The target is DNA topoisomerase 3 from Bacteroidota, possibly a single domain of it.

Target sequence: MKTVIIAEKPSVAREIASVVGATNKEDGFLHGNNYMVTWALGHLIQLAMPEEYGFAGFIRENLPIIPEVFKLIPRQVRDGKEYKPDGGALRQLKIIKHVFDSCDRIIVATDAGREGELIFRYIYP

Starting minibinder sequence: GETIINLYDEFEDEGDKVRAYISVVKSDGEAKVKVEIESSGEGLLRLFIRNLFDRFVEVLGPESEDDYKLAYKAIQEIQYEAYLRAQ

A model of the two together, with the target as the first chain:
């Protein structure tokens, strides 16, 4: 039985990994003793921007947007006039999905629980 | 930070009800939202959200895309919180 634990940041993940015996380092997670320990990097997930709902831009004519089904997207960063996914967030989310898919059980060890829940809902909608 | 909205309100129409406590604070160019909202009907909630957006526009006095982005983010956070509580 393999258990993955997700922590809110790398330092917390390292502390947890030490306690459970997950001492082997990999890119974006630690593992050992039938545990995998991974982490968020601040807020990896945000609520969808207007484009996800078929609207171009933050303009009066498009707003408010009141979706029946809310969409989650990776953290966005500004690139000139446009927004693009944060490369670091994308890389860590891919790692998190890999370790989630590789385990039998997921433990969310984030402070508020909200970030872990958003990550989980993003990966398994 | 600067408080943009601090609202406690109840609306009732034909058996539908919305009860909301909403605090939006602008800090370092970001909107931080605290919300407690309960709704017994989607129609009344949608009307409340539409009216709330109009108030955000009135208070913010938006002149740029960044201003509308702030209003959008606050409104989406408020709506998402309501949807989570309905589950």
């Amino acid at each position: 039985m393999k258990t993955v634990i997700i922590a809110e940041k790398p330092s917390v993940a390292r502390e947890i990994a030490s306690v459970v015996g997950a001492t082997n380092k990999e890119d974006g997670f630690l593992h050992g003793n039938n545990y995998m320990v991974t982490w968020a990097l601040g807020h990896l997930i945000q609520l969808a921007m207007p484009e996800e709902y078929g609207f171009a831009g933050f303009i009066r004519e498009n707003l408010p947007i009141i979706p029946e089904v809310f969409k989650l997207i990776p953290r966005q960063v500004r690139d000139g006039k446009e927004y693009k996914p944060d490369g670091g967030a994308l890389r860590q989310l891919k790692i998190i999905k890999h370790v989630f898919d590789s385990c039998d059980r997921i433990i969310v060890a984030t402070d508020a629980g909200r970030e872990g829940e958003l990550i989980f809902r993003y990966i398994y909608p | 930070g600067e408080t943009i909205i601090n609202l406690y309100d109840e609306f009732e129409d034909e058996g539908d009800k919305v009860r909301a406590y909403i605090s939006v604070v602008k800090s370092d160019g970001e909107a931080k939202v605290k919300v407690e909202i309960e709704s017994s009907g989607e129609g009344l909630l949608r009307l409340f959200i539409r009216n709330l957006f109009d108030r955000f526009v009135e208070v913010l006095g938006p002149e740029s895309e960044d201003d509308y982005k702030l209003a959008y983010k606050a409104i989406q956070e408020i709506q998402y919180e309501a949807y989570l509580r309905a589950q």

Every structure and every effect on binding described here was computed, and none was measured.

## Variant 1

The A71I/Q76M/E81Q mutant was predicted to bind more avidly than the starting design and became the best design so far. On the binder's second helix, Q76 had only grazed the target, whereas M76 nestled against target L47, I65, P67 and F70. A flexible, nonpolar side chain suits that greasy patch, making Q76M the likeliest contributor, though it was not tested alone. Position 71 made no lasting contact, and 81 stayed at the fringe of target R114.

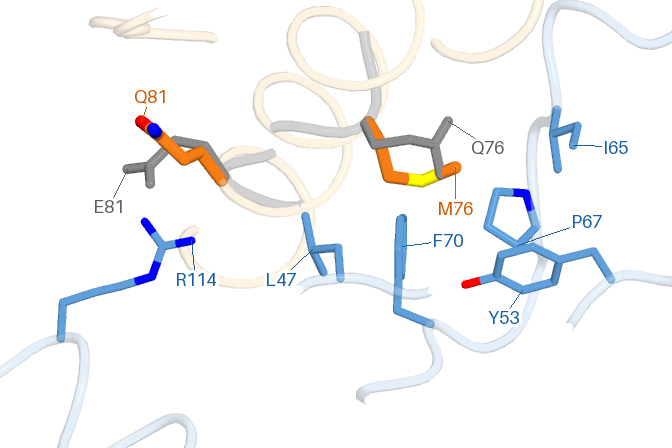
Q76M and E81Q near target L47, I65, P67, F70 and R114, with old side chains gray, new ones orange and target residues blue. Only one of the repeated predictions is pictured each time, with dashes for its possible hydrogen bonds; some don't hold up in repeat predictions, and the text doesn't count them.

## Variant 2

After K69G, E77M and Y83S, predicted affinity fell, and the mutations were dropped. Binder K69 had lain against target F58 and hydrogen-bonded to target Y83; glycine kept only a faint touch on F58. M77 traded a salt bridge with target R114 for contact with L47, while binder S83 still reached F70. Either loss could have mattered, as could glycine's tendency to loosen a helix.

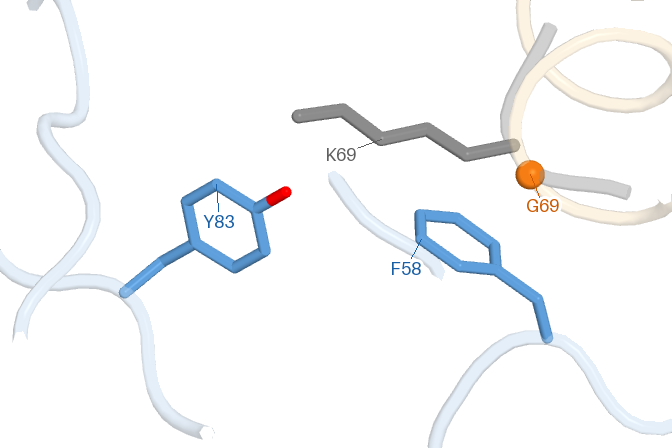
K69G beside target F58 and Y83.

## Variant 3

The expected effect of R50A and Y80K on affinity was severely detrimental, and neither was kept. Shortening binder R50, on the first helix, removed its contact with target P64. K80 met the same target residues as the tyrosine had, L47, F70 and L118, but brought a charge into nonpolar surroundings near R114 and R121. That mismatch plausibly explained much of the loss.

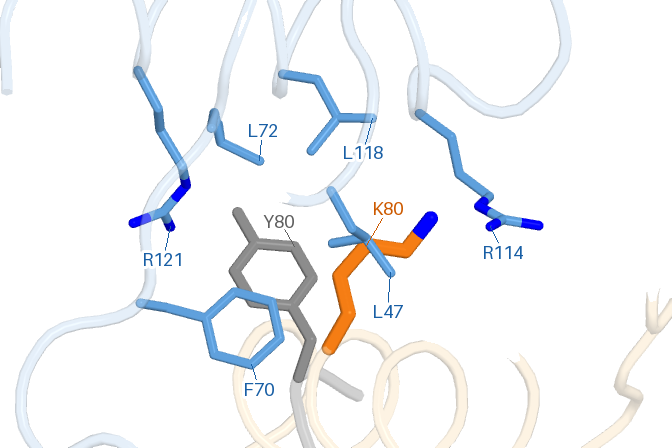
Y80K among target L47, F70, R114, L118 and R121.

## Variant 4

The S23R/G41N variant was predicted to associate about as readily as the best design so far and was not adopted. Binder position 23 lay on a strand and 41 in a loop, and neither engaged the target before or after.

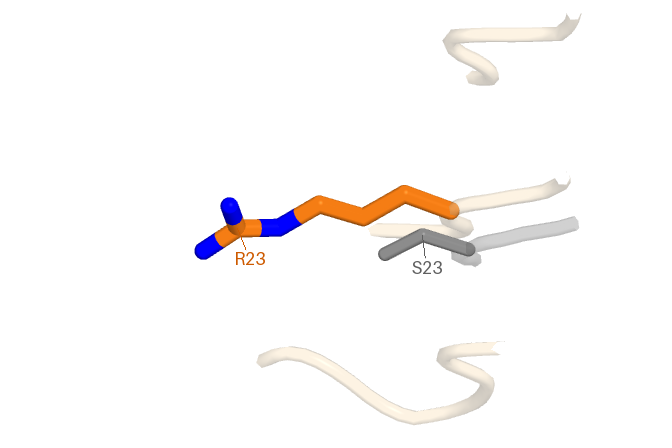
S23R, with no target residue close enough to draw.

## Variant 5

Against the best design so far, D66N/K69L bound about equally well in the model and was set aside. Binder N66 replaced a salt bridge to target R78 with a hydrogen bond. L69 gave up the hydrogen bond to target Y83 but rested against M49, F58 and Y83, and removed a positive charge near R78. Nonpolar contact apparently could stand in for lysine's polar bond.

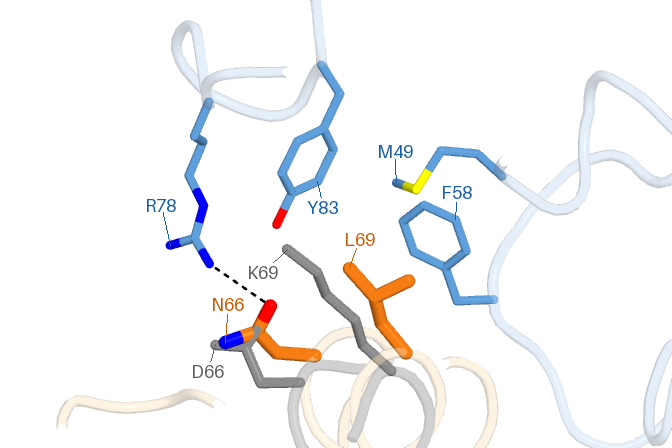
K69L and D66N with target M49, F58, R78 and Y83.

## Variant 6

The E77F/Q79I/L84M mutant was expected to bind far less avidly and was discarded. Binder F77 lost the salt bridge to target R114 and gained little in return. I79 still lay against target I66 and F70 but could not make glutamine's hydrogen bond to the I65 backbone. Position 84 remained peripheral, so the two lost polar links were the probable cause.

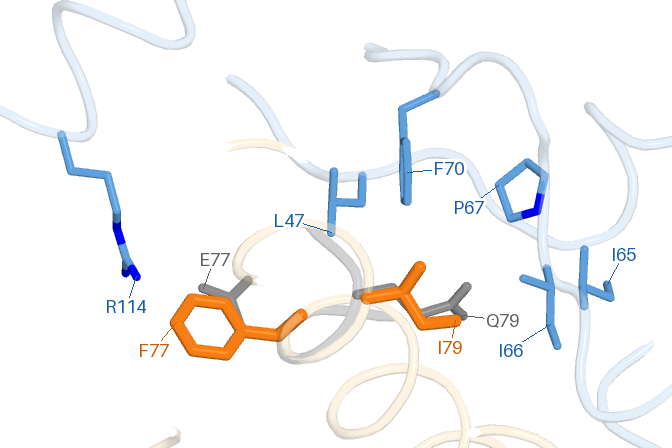
Q79I and E77F near target L47, I65, I66, F70 and R114.

## Variant 7

With R46T and F53Y, predicted affinity stayed roughly level, and the best design so far stood. Binder T46 lost arginine's hydrogen bond to the target I66 backbone and most of its contact there. Binder Y53 kept the ring against target L63 and P64 and added a hydrogen bond to the R60 backbone. The changes may have offset each other, or both may have mattered little.

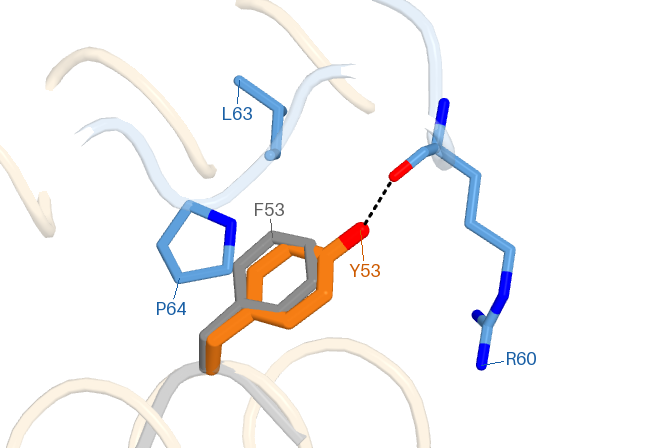
F53Y against target R60, L63 and P64.

## Variant 8

The computed effect of I49V with F53Y was detrimental, so the pair was dropped. The binder's tyrosine made the same contacts as in variant 7, and V49 still touched target I66. Since F53Y had been tolerated there, the smaller valine may have covered I66 less well, although the contacts did not show it. Binder D54 lost its salt bridge to target R60, but had also done so in variants 5 and 7 without evident cost.

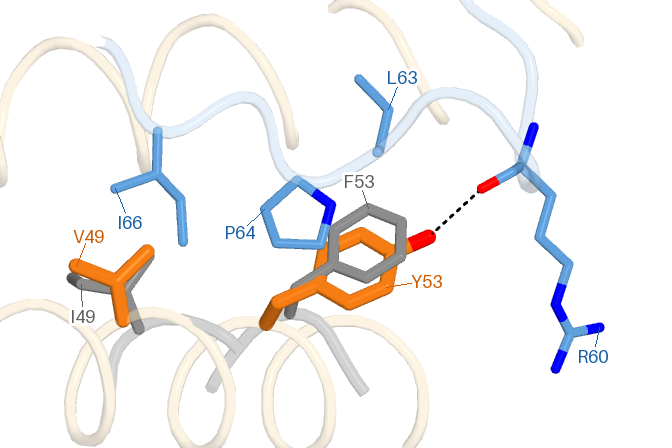
F53Y and I49V along target R60, L63, P64 and I66.

## Variant 9

The K69E/Y72L/Y80F variant was predicted to associate far less readily than the best design so far and was rejected. The mutations reversed the binder's charge beside target F58 and Y83, removed the hydroxyl at 80, and replaced Y72, which had bonded to the target A48 backbone amid M49, P50, F58, L63 and I65. The complex could not be modelled reliably, leaving no new contacts to explain the loss.

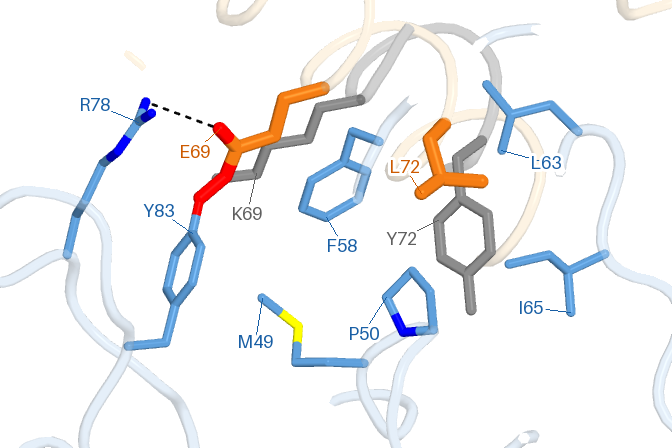
Y72L and K69E with target M49, P50, F58, L63, I65, R78 and Y83.

## Variant 10

F53R/K69V bound worse than the best design so far, by prediction, and was not kept. Binder R53 hydrogen-bonded to the target backbone at R60 and L63, but left P64 and put a positive charge beside R60. V69 reached only target F58, less than lysine or leucine had covered. Binder R46 also lost hold of target I66. Charge repulsion and thinner packing may both have contributed.

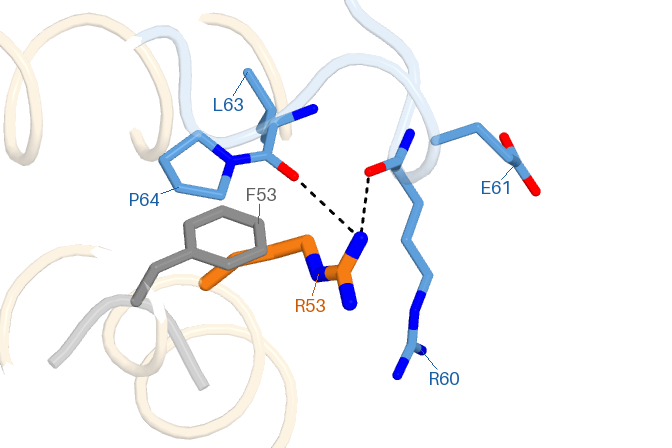
F53R near target R60, E61, L63 and P64.

## Variant 11

The D66S/Y68F/Y80F mutant was expected to bind much like the best design so far, which stayed in place. Both binder phenylalanines preserved the tyrosines' contacts, F68 with target F58, R60 and L63, and F80 with L47, F70 and L118. S66 gave up the salt bridge to target R78. That bridge and both hydroxyls therefore seemed dispensable, and Y80F alone was unlikely to explain variant 9.

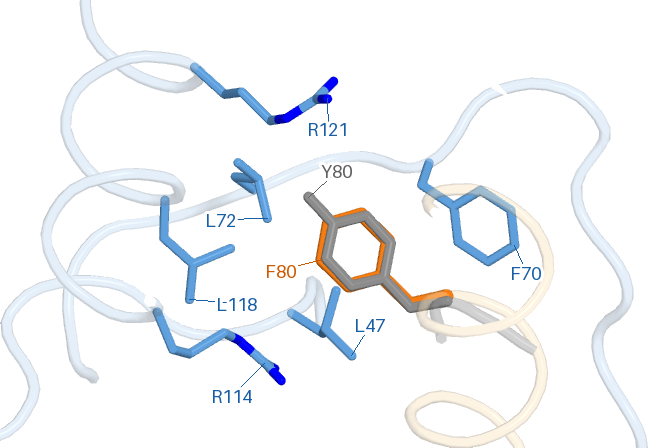
Y80F among target L47, F70, R114, L118 and R121.

## Variant 12

After R50L and L84E, modelled affinity was essentially unchanged, and neither was carried forward. Binder L50 kept the contact with target P64 and added I66, suggesting that this position needed no charge. E84, previously a marginal leucine, sat near the like-charged target E117 without a net penalty.

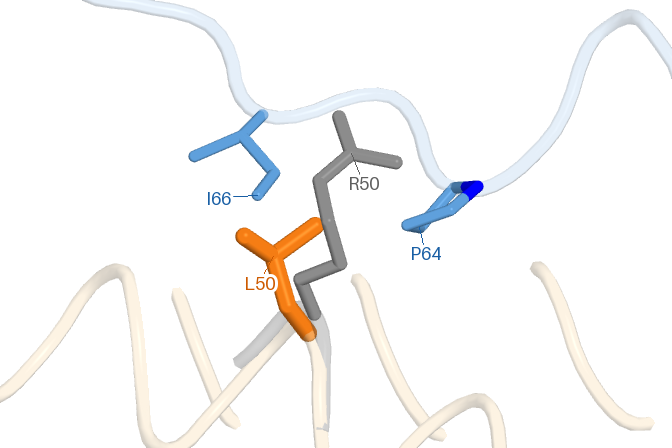
R50L beside target P64 and I66.

## Variant 13

No appreciable effect on affinity was predicted for E65V, D66E and Y72D, and they were not adopted. Binder V65 still touched target F58, and E66 kept the salt bridge to R78. D72 retained only target F58 and L63, losing the bond to the A48 backbone and the rest of tyrosine's broad footprint. The contacts did not explain this tolerance, which cautioned against blaming variant 9 simply on the loss of Y72.

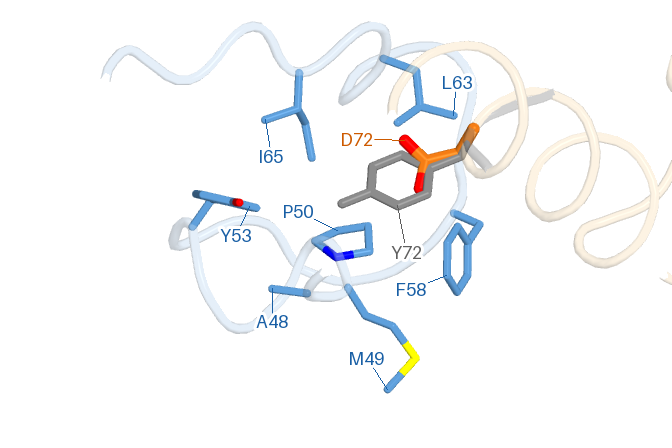
Y72D with target A48, M49, P50, F58, L63 and I65.

## Variant 14

The R46N/M76N/Q81G variant was computed to associate less readily than the best design so far and was dropped. Binder N76 kept target L47 but lost I65, P67 and F70, supporting the inference that this patch preferred a long nonpolar side chain. N46 lost the bond to the target I66 backbone, a loss tolerated in variant 7. G81 left the edge of target R114 and may have weakened the helix.

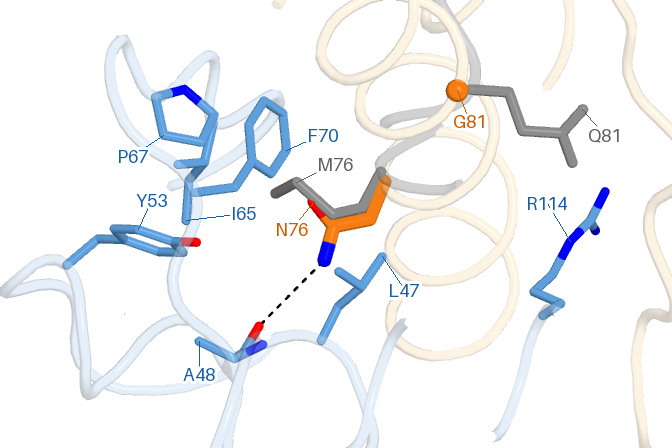
M76N and Q81G near target L47, I65, P67, F70 and R114.

## Variant 15

K32V/K73Y was predicted to bind better than the best design so far and took its place. Binder K73 had made no lasting contact, but Y73 hydrogen-bonded to target Q46 and the L47 backbone and set its ring against L47 and F58. Tyrosine suited a spot offering both nonpolar surface and polar partners. It probably drove the gain, since position 32, on a binder strand, never engaged the target.

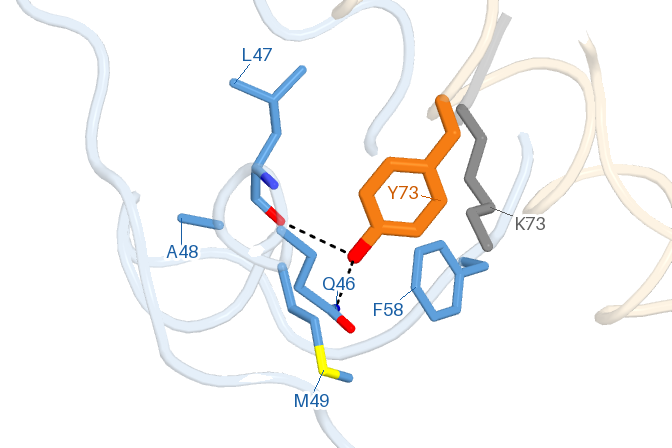
K73Y with target Q46, L47, A48, M49 and F58.

## Variant 16

The F53L/L84P mutant was expected to bind less avidly than the new best design and was not kept. Binder L53 still met target L63 and P64, plus R60, while P84 stayed marginal near R121. Elsewhere, binder M76 slipped off target L47 and I65, and Y68 off L63. Proline may have distorted the end of the second helix, or leucine may have been a poor substitute for the ring.

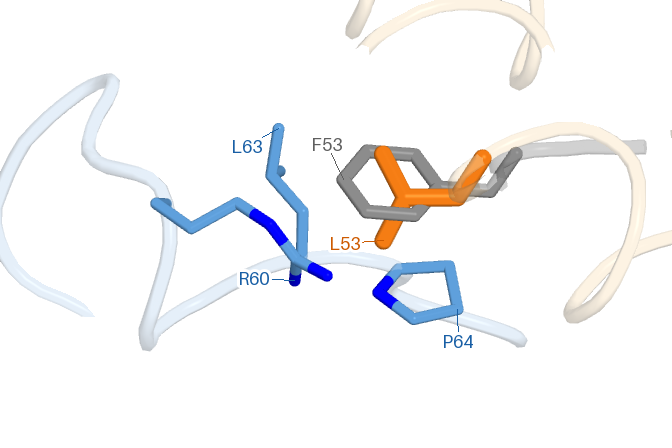
F53L against target R60, L63 and P64.

## Variant 17

After S23R, N51R and V59S, predicted affinity declined, and all were discarded. None of these binder positions engaged the target before or after, and S23R had appeared harmless in variant 4. Binder M76 again shifted from target L47 and I65 toward Y53. The first-helix mutations may have acted through the binder's fold, but no direct contact accounted for the result.

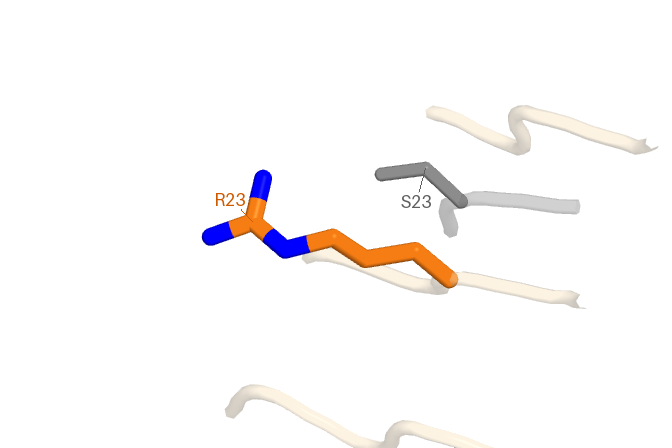
S23R, shown without target residues because none lay nearby.

## Variant 18

The predicted effect of E77D and Q79S was detrimental, and the best design so far was retained. Binder D77 preserved the salt bridge to target R114. The shorter S79 kept F70 but lost I66 and the hydrogen bond to the I65 backbone. As in variant 6, losing that bond accompanied weaker predicted binding, though position 77 changed both times too.

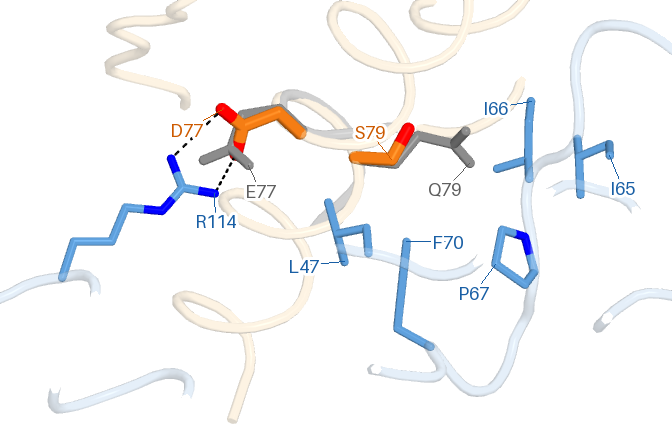
Q79S and E77D near target I65, I66, F70 and R114.

## The final design

Variant 15 was the best overall, carrying K32V, A71I, K73Y, Q76M and E81Q. It was predicted to bind far better than the starting design, and its interface was modelled with confidence.

Final sequence: GETIINLYDEFEDEGDKVRAYISVVKSDGEAVVKVEIESSGEGLLRLFIRNLFDRFVEVLGPESEDDYKLIYYAIMEIQYQAYLRAQ

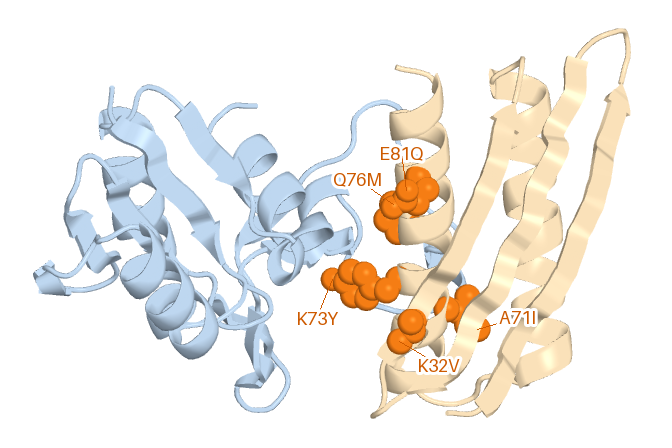
The final complex, with the target pale blue, the binder pale orange and side chains that differ from the start as orange spheres.

## What the target wants

The predictions favored a second helix presenting large nonpolar side chains to target L47, F58, I65, P67 and F70. On the binder, that meant methionine at 76, an aromatic ring at 80, and tyrosine at 73, which also bonded to target Q46 and the L47 backbone. They favored keeping Q79 for the target I65 backbone and E77 for R114, although the two were never isolated. Binder position 69 accepted lysine or leucine against target F58 and Y83. On the first helix, an aromatic residue at 53 and isoleucine at 49 suited the target loop from L63 to I66.

Binder positions 46, 50, 65, 66, 68 and 84 each tolerated some substitution, as did 72 in one variant despite its broad contacts. The salt bridges to target R60 and R78 appeared optional.

Always in combination with other mutations, the predictions disfavored positive charge at binder 53 or 80, short polar residues at 76 or 79, nonpolar residues at 77 or 79, and glycine, valine or glutamate at 69. They also argued for caution with glycine or proline in the second helix, and with first-helix changes even where these made no contact with the target.